Mutating a minibinder against the reductase component of p-hydroxyphenylacetate 3-hydroxylase

The target is the reductase component of bacterial p-hydroxyphenylacetate 3-hydroxylase.

Target sequence: MDEQAKKTALRMIPYGLYVLGVGSGERSTLSTVNWLTQASFQPPLVVVGVKQGTHTYDLLKEHGAFAVSVLGTGQKDIAFAFFRHVEPRDGKFGEYEYETAVTGAPILKAAPAWFECRLTDAIERGDHAIVVGEVVEAGVRQQTKALTMEECGVTYGG

Starting binder sequence: RTRAEMLAINERLAEKYEGKTNQISFLIAYIRKNGDKMTDEELEKYLDLLIEVVEEYEEEERR

All structures and binding effects described here are computed predictions, not measurements.

The first candidate, Q23A+K45E, is predicted to recognize the target better than the starting design. On the binder's second helix, Ala23 gives up glutamine's hydrogen bond to the backbone of target Thr32 but still touches target Phe83. On the third helix, Lys45 only grazes target Asp77, and Glu45 makes no lasting contact. Elsewhere, binder Glu60 gains a hydrogen bond to the backbone of target His55, while binder Tyr46 loses one to Asp77. Neither mutation can be credited alone, and both carry forward in the current lead.

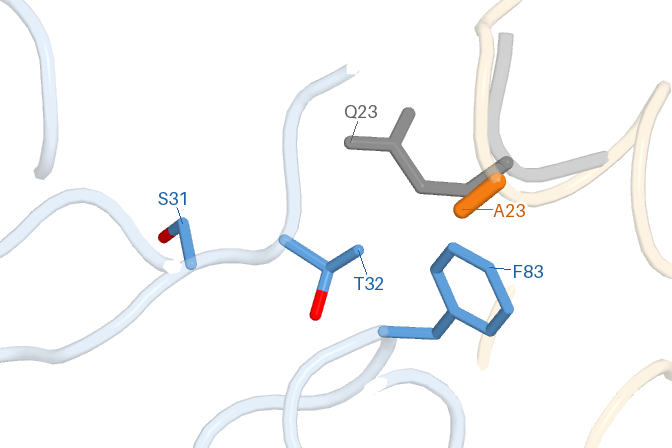
Q23A beside target Ser31, Thr32 and Phe83, with the old side chain in gray, the new one in orange and target residues in blue. Throughout, dashed lines are the polar contacts of just the one model drawn; the text counts only contacts that most of the models share.

Put simply, the next mutation, E60D, is expected to make the binder stick about as tightly as before. The shorter acid, on the third helix, still rests against target Thr54 but loses the hydrogen bond to target His55. That bond seems to be worth little, and the current lead keeps Glu60.

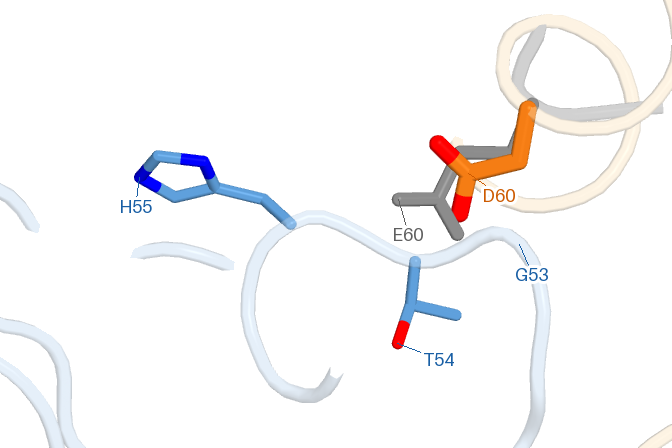
E60D near target Gly53, Thr54 and His55.

The N22Y+E60F candidate is predicted to leave the binder less able to bind than the current lead. On the second helix, Tyr22 touches target Thr32, Asn34, Phe83 and Tyr156 and keeps a backbone hydrogen bond to Tyr156, but lacks asparagine's side-chain bonds to Asn34 and Tyr156. Binder Phe60 lies against target Gly53 and Thr54 without the His55 bond, and binder Thr21 and Glu61 both let go of target Lys51. Either new ring could be responsible.

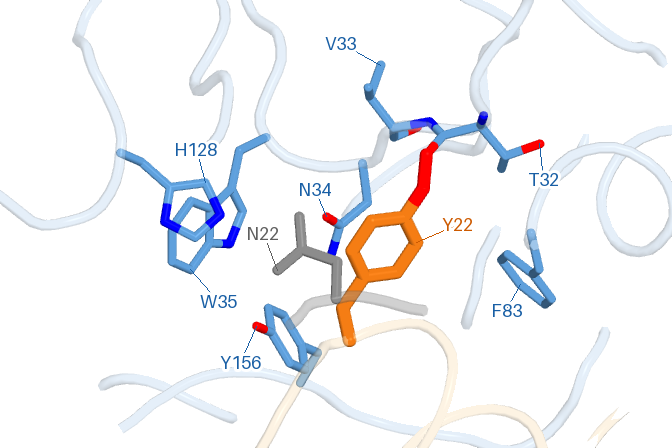
N22Y among target Thr32, Asn34, Phe83 and Tyr156.

Against the target, F26V+V53F is computed to perform far worse than the current lead. Binder Phe26 normally reaches from the second helix into a hydrophobic patch of target Leu17, Phe80, Phe83, Met149, Cys152 and Val154, while Val53, on the third helix, meets target Phe83 and Arg84. The mutant cannot be placed reliably on the target. Valine may underfill the patch, or phenylalanine may crowd position 53.

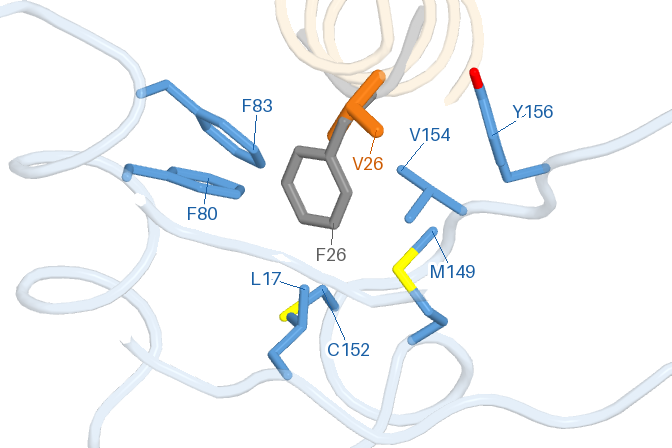
F26V with target Leu17, Phe80, Phe83, Met149 and Val154.

With V53D on the binder, predicted binding is sharply down from the current lead. Again, no trustworthy bound arrangement emerges. An acid might seem a good partner for target Arg84, but valine also covers target Phe83, and burying a charge against that ring probably costs more than a salt bridge could repay.

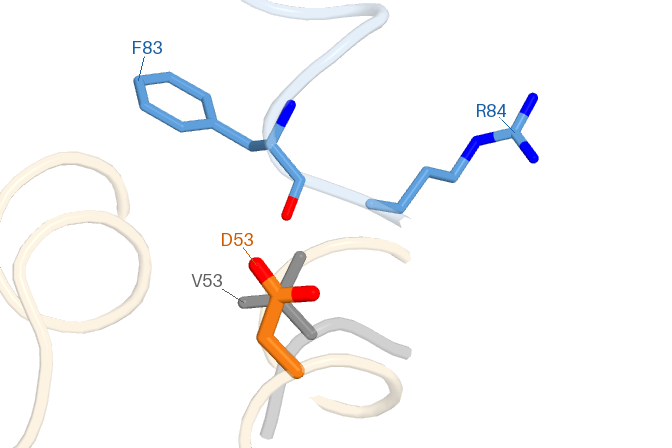
V53D next to target Phe83 and Arg84.

In the N22S candidate, modelled recognition of the target is about equal to that of the current lead. Serine keeps the contact and backbone hydrogen bond with target Tyr156, while asparagine's side-chain bonds to target Asn34 and Tyr156 disappear. They apparently add little, perhaps because they barely outcompete water. The mutation is not kept.

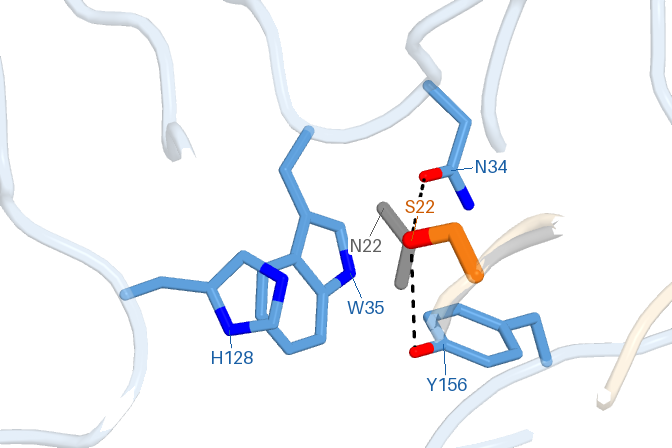
N22S among target Asn34, Trp35, His128 and Tyr156.

K20D+Y30T is expected to make the binder stick much less tightly. Binder position 20, in a loop, only brushes target Lys51 with either charge. On the second helix, Thr30 retains tyrosine's contacts with target Phe80 and Val154 but no longer reaches Lys76. Binder Asn22 also loses its backbone bond to target Tyr156, and binder Glu61 its salt bridge to Lys51. The missing ring is a plausible cause, though this pair does not isolate it.

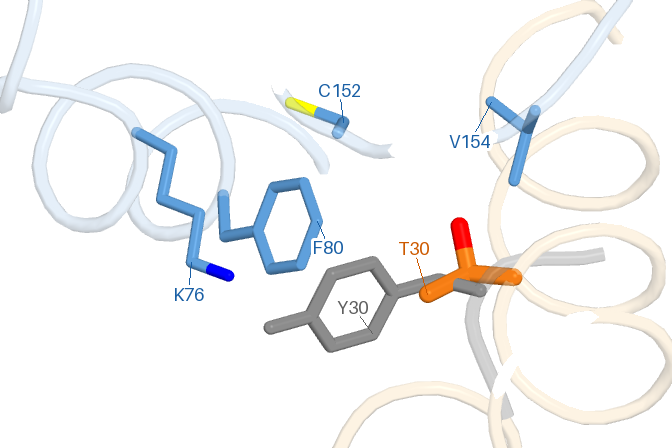
Y30T facing target Lys76, Phe80 and Val154.

The N22W+F26Y candidate is predicted to be less able to bind than the current lead. Binder Trp22 spreads over more of the target, including Leu17 and Met149, but forms none of asparagine's hydrogen bonds. Binder Tyr26 loses touch with those same residues, and binder Ser25 and Tyr30 part from target Tyr156 and Val154, respectively. The enlarged side chains may compete for space, or the added hydroxyl may suit the greasy patch poorly.

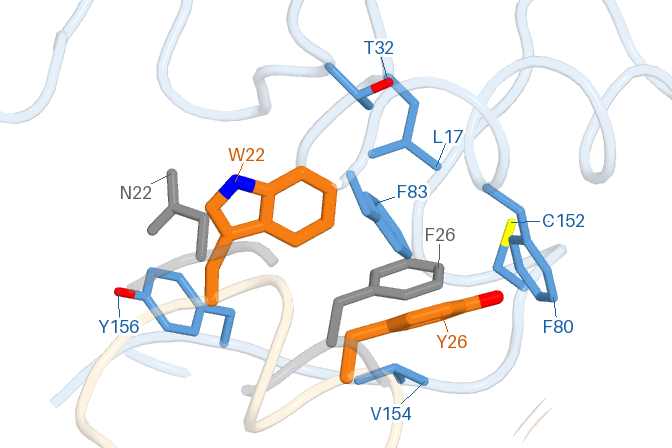
N22W+F26Y with target Leu17, Thr32, Phe80, Phe83 and Tyr156.

K33Q is computed to perform better against the target than the current lead. Lys33, on the binder's second helix, hardly reaches target Gly153, whereas glutamine hydrogen-bonds to the backbone of Thr155 in the same target loop. Nearby contacts shift too. Binder Tyr30 now hydrogen-bonds to target Lys76 instead of leaning on it, binder Phe26 trades target Cys152 for Tyr156, and binder Asn22 meets target Trp35 while losing its backbone bond to Tyr156. A neutral amide seems to suit this loop, and Gln33 joins the current lead.

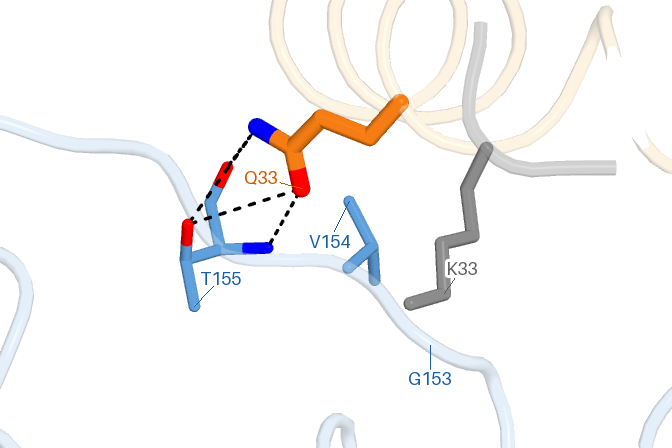
K33Q alongside target Gly153, Val154 and Thr155.

With R3K on the binder, predicted binding is essentially flat. Neither side chain at this first-helix position has a stable contact with the target, and the positive charge is preserved. The current lead stays as it is.

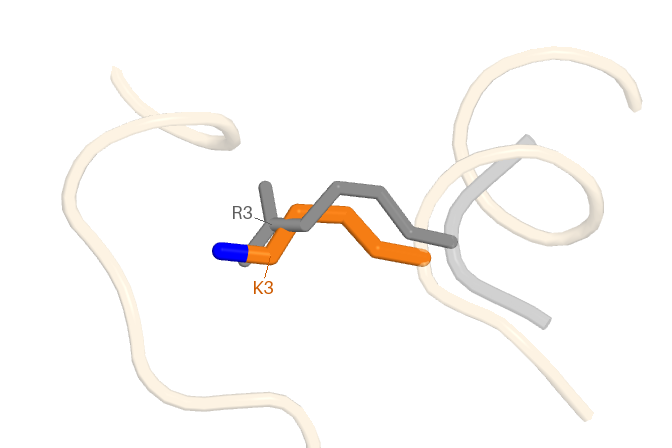
R3K, with no target residue close enough to be drawn.

When E60D is tried on the updated current lead, predicted recognition is about unchanged. As before, binder Asp60 stays against target Thr54 and gives up the backbone of target His55, which reinforces the idea that this hydrogen bond is dispensable.

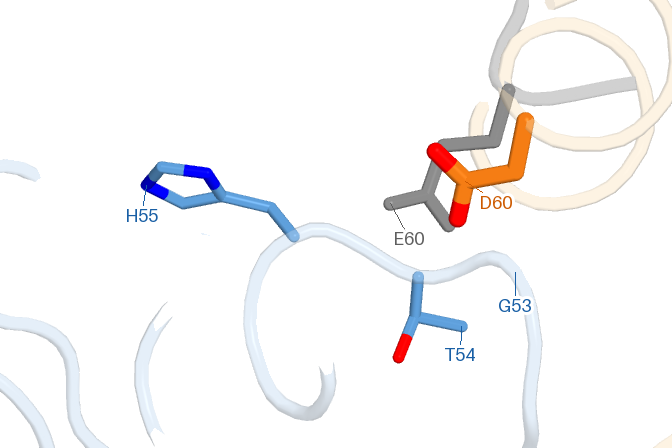
E60D beside target Gly53, Thr54 and His55.

In plain terms, L49A is expected to loosen the binder's grip. Leu49, on the binder's third helix, lies against target Phe80 and Arg84, and alanine is too short to stay in touch with either. Binder Asn22 also loses its packing against target Tyr156. The lost nonpolar surface at position 49 is the likeliest explanation.

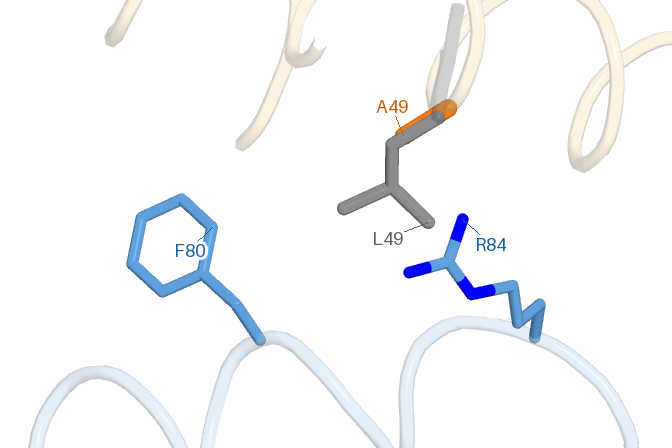
L49A opposite target Phe80 and Arg84.

The N22S+A23W candidate is modelled as less able to bind than the current lead. Binder Ser22 touches only target Tyr156. Binder Trp23 extends beyond target Phe83 to Leu17, Thr32, Val33, Asn34 and Met149, and hydrogen-bonds to the Thr32 backbone. Meanwhile, binder Phe26 loses target Leu17, binder Leu27 loses target Phe80, and binder Tyr30 loses its bond to target Lys76. Since N22S alone is neutral in an earlier lead, tryptophan is the stronger suspect, apparently gaining contacts at its neighbors' expense.

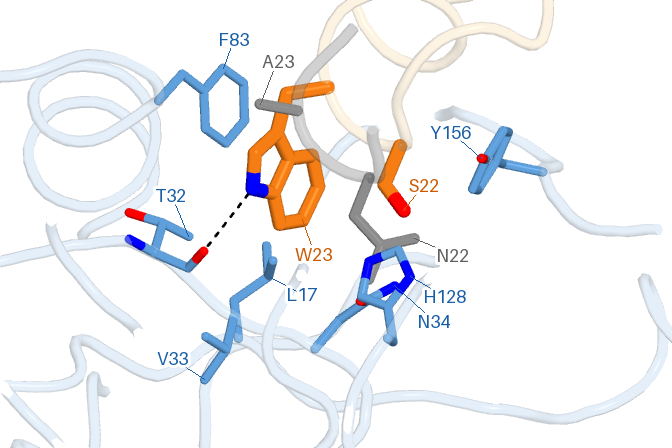
N22S+A23W among target Leu17, Thr32, Val33, Asn34, Phe83 and Tyr156.

Against the target, Y30I is predicted to fare far worse than the current lead. Isoleucine still meets target Phe80 and Val154, but its side chain cannot hydrogen-bond to Lys76. Binder Asn22, Leu27 and Arg63 also lose target Trp35, Phe80 and Asp58, respectively. This single mutation suggests that hydrophobicity is not enough here, and that tyrosine's flat ring, its hydroxyl or both are needed.

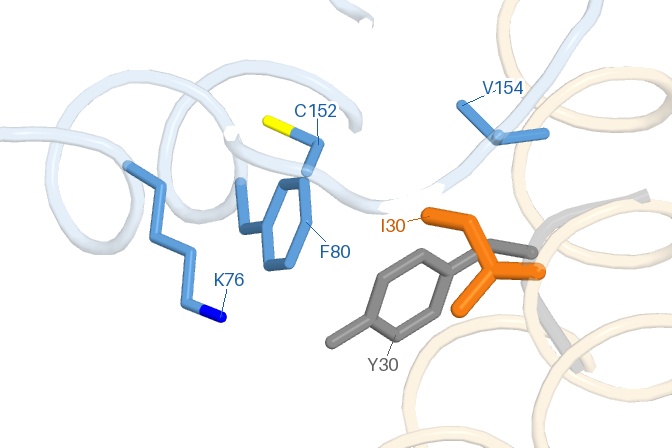
Y30I facing target Lys76, Phe80 and Val154.

R63S on the binder leaves computed binding roughly level with the current lead. The binder's last residue loses its salt bridge to target Asp58, and serine finds no regular partner. A charge pair at a chain end, probably mobile and exposed to water, may contribute little. Arg63 stays.

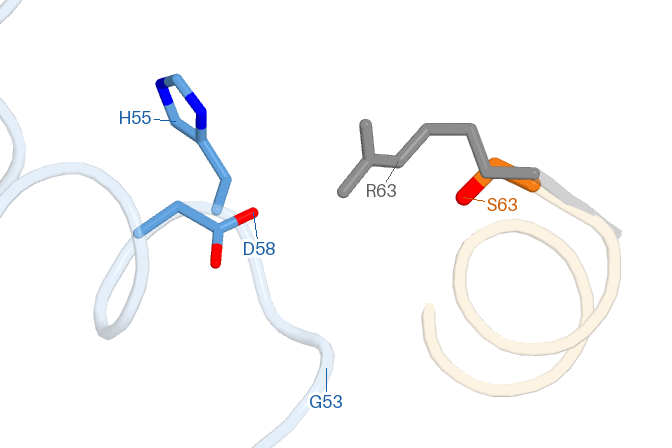
R63S near target Gly53, His55 and Asp58.

In the L49F candidate, predicted recognition is poorer than in the current lead. The ring keeps target Phe80 and Arg84 and adds Phe83, but binder Val53 loses its hold on both Phe83 and Arg84. Farther off, binder Asn22 gains a hydrogen bond to target His128, and binder Arg63 loses its salt bridge. With alanine also unfavorable, position 49 seems to need enough bulk to reach the target without displacing its neighbor.

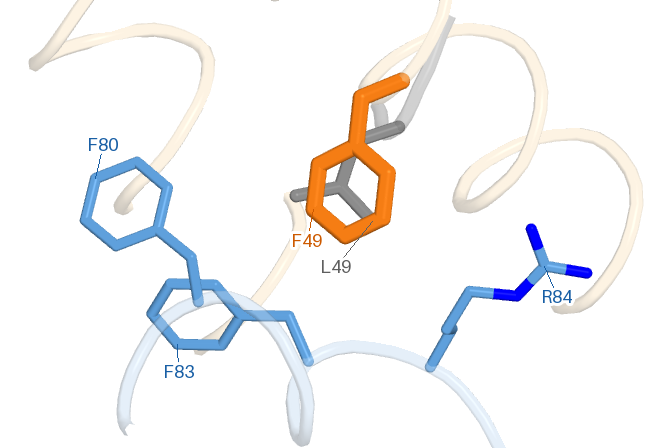
L49F against target Phe80, Phe83 and Arg84.

Put simply, N22Q is expected to make the binder stick more tightly. Binder Asn22 touches target Trp35 and Tyr156 and hydrogen-bonds to the latter. Glutamine, one methylene longer, leaves Tyr156, bonds to the backbone of target Asn34, Trp35 and Gly49, and nestles against Trp35 and His128. The extra reach probably brings its amide to backbone groups that asparagine and serine miss, without the bulk of a ring. Gln22 enters the current lead.

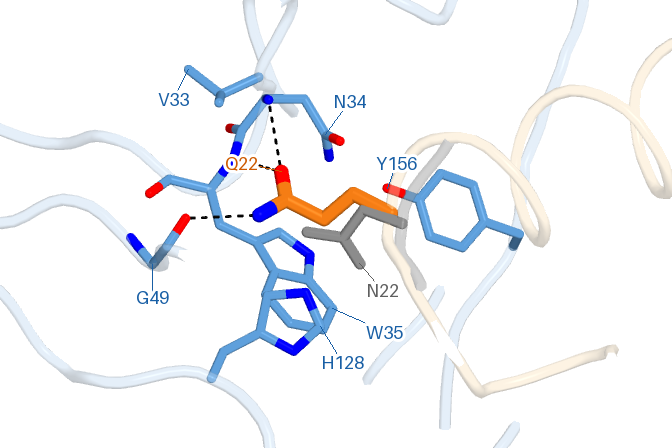
N22Q among target Asn34, Trp35, Gly49, His128 and Tyr156.

The Y30E+E56S candidate is predicted to leave the binder far less able to bind. Binder Glu30 forms a salt bridge with target Lys76 and still touches Phe80 and Val154. On the third helix, Ser56 loses glutamate's contacts with target Arg84 and His85, including a hydrogen bond to the His85 backbone. Binder Val53 also leaves Arg84, while binder Asn34 gains a bond to the backbone of target Cys152. The result fits the other replacements of Tyr30, but E56S may share the blame.

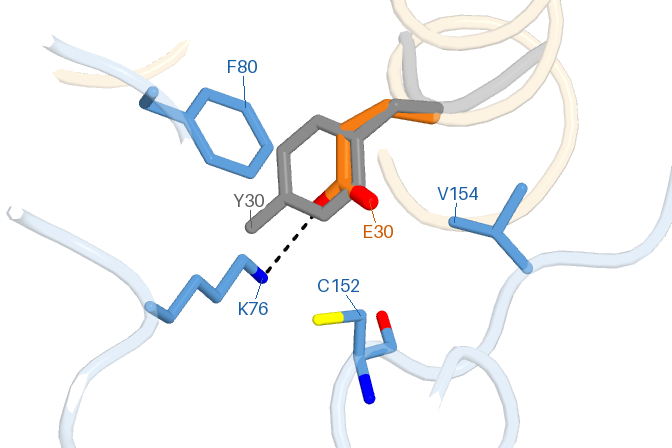
Y30E facing target Lys76, Phe80, Cys152 and Val154.

The best design overall is N22Q+Q23A+K33Q+K45E. It is predicted to bind far better than the starting design, and its interface is modelled with confidence.

Final binder sequence: RTRAEMLAINERLAEKYEGKTQAISFLIAYIRQNGDKMTDEELEEYLDLLIEVVEEYEEEERR

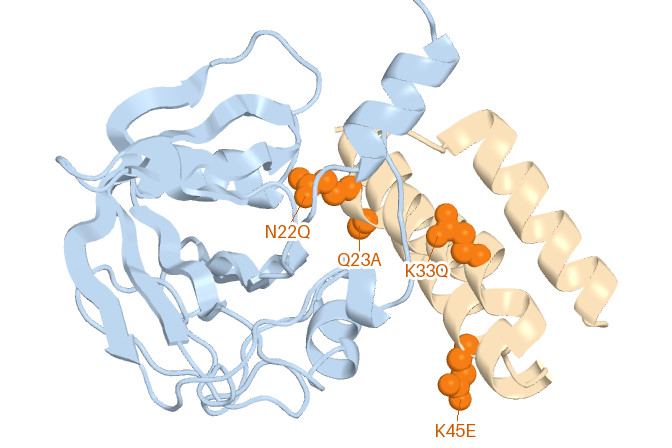
The whole final complex, with the target in pale blue, the binder in pale orange and the side chains that differ from the start as orange spheres.

For this target, the predictions favor a binder whose second and third helices cover target Phe80 and Phe83 with closely fitted nonpolar side chains. On the binder, that means phenylalanine at 26, leucine at 49 and valine at 53, supported by Leu27 and Tyr46. A small residue at 23 fits as well, although alanine's benefit is never separated from that of Glu45. Position 30 wants tyrosine, which lies against target Phe80 and Val154 while hydrogen-bonding to Lys76.

Around that core, the predictions favor neutral amides that reach the target's backbone, namely glutamine at binder positions 22 and 33. Binder Glu56 is prudent to keep, while positions 3, 60 and 63 tolerate lysine, aspartate and serine, respectively. The changes to avoid are replacing Tyr30, putting an acid at 53, and shrinking or enlarging Leu49. Large rings at 22, 23, 53 or 60 and substitutes for Phe26 also look unfavorable, though they appear only in paired mutations. Extra contacts tend not to pay when they cost neighboring residues their own.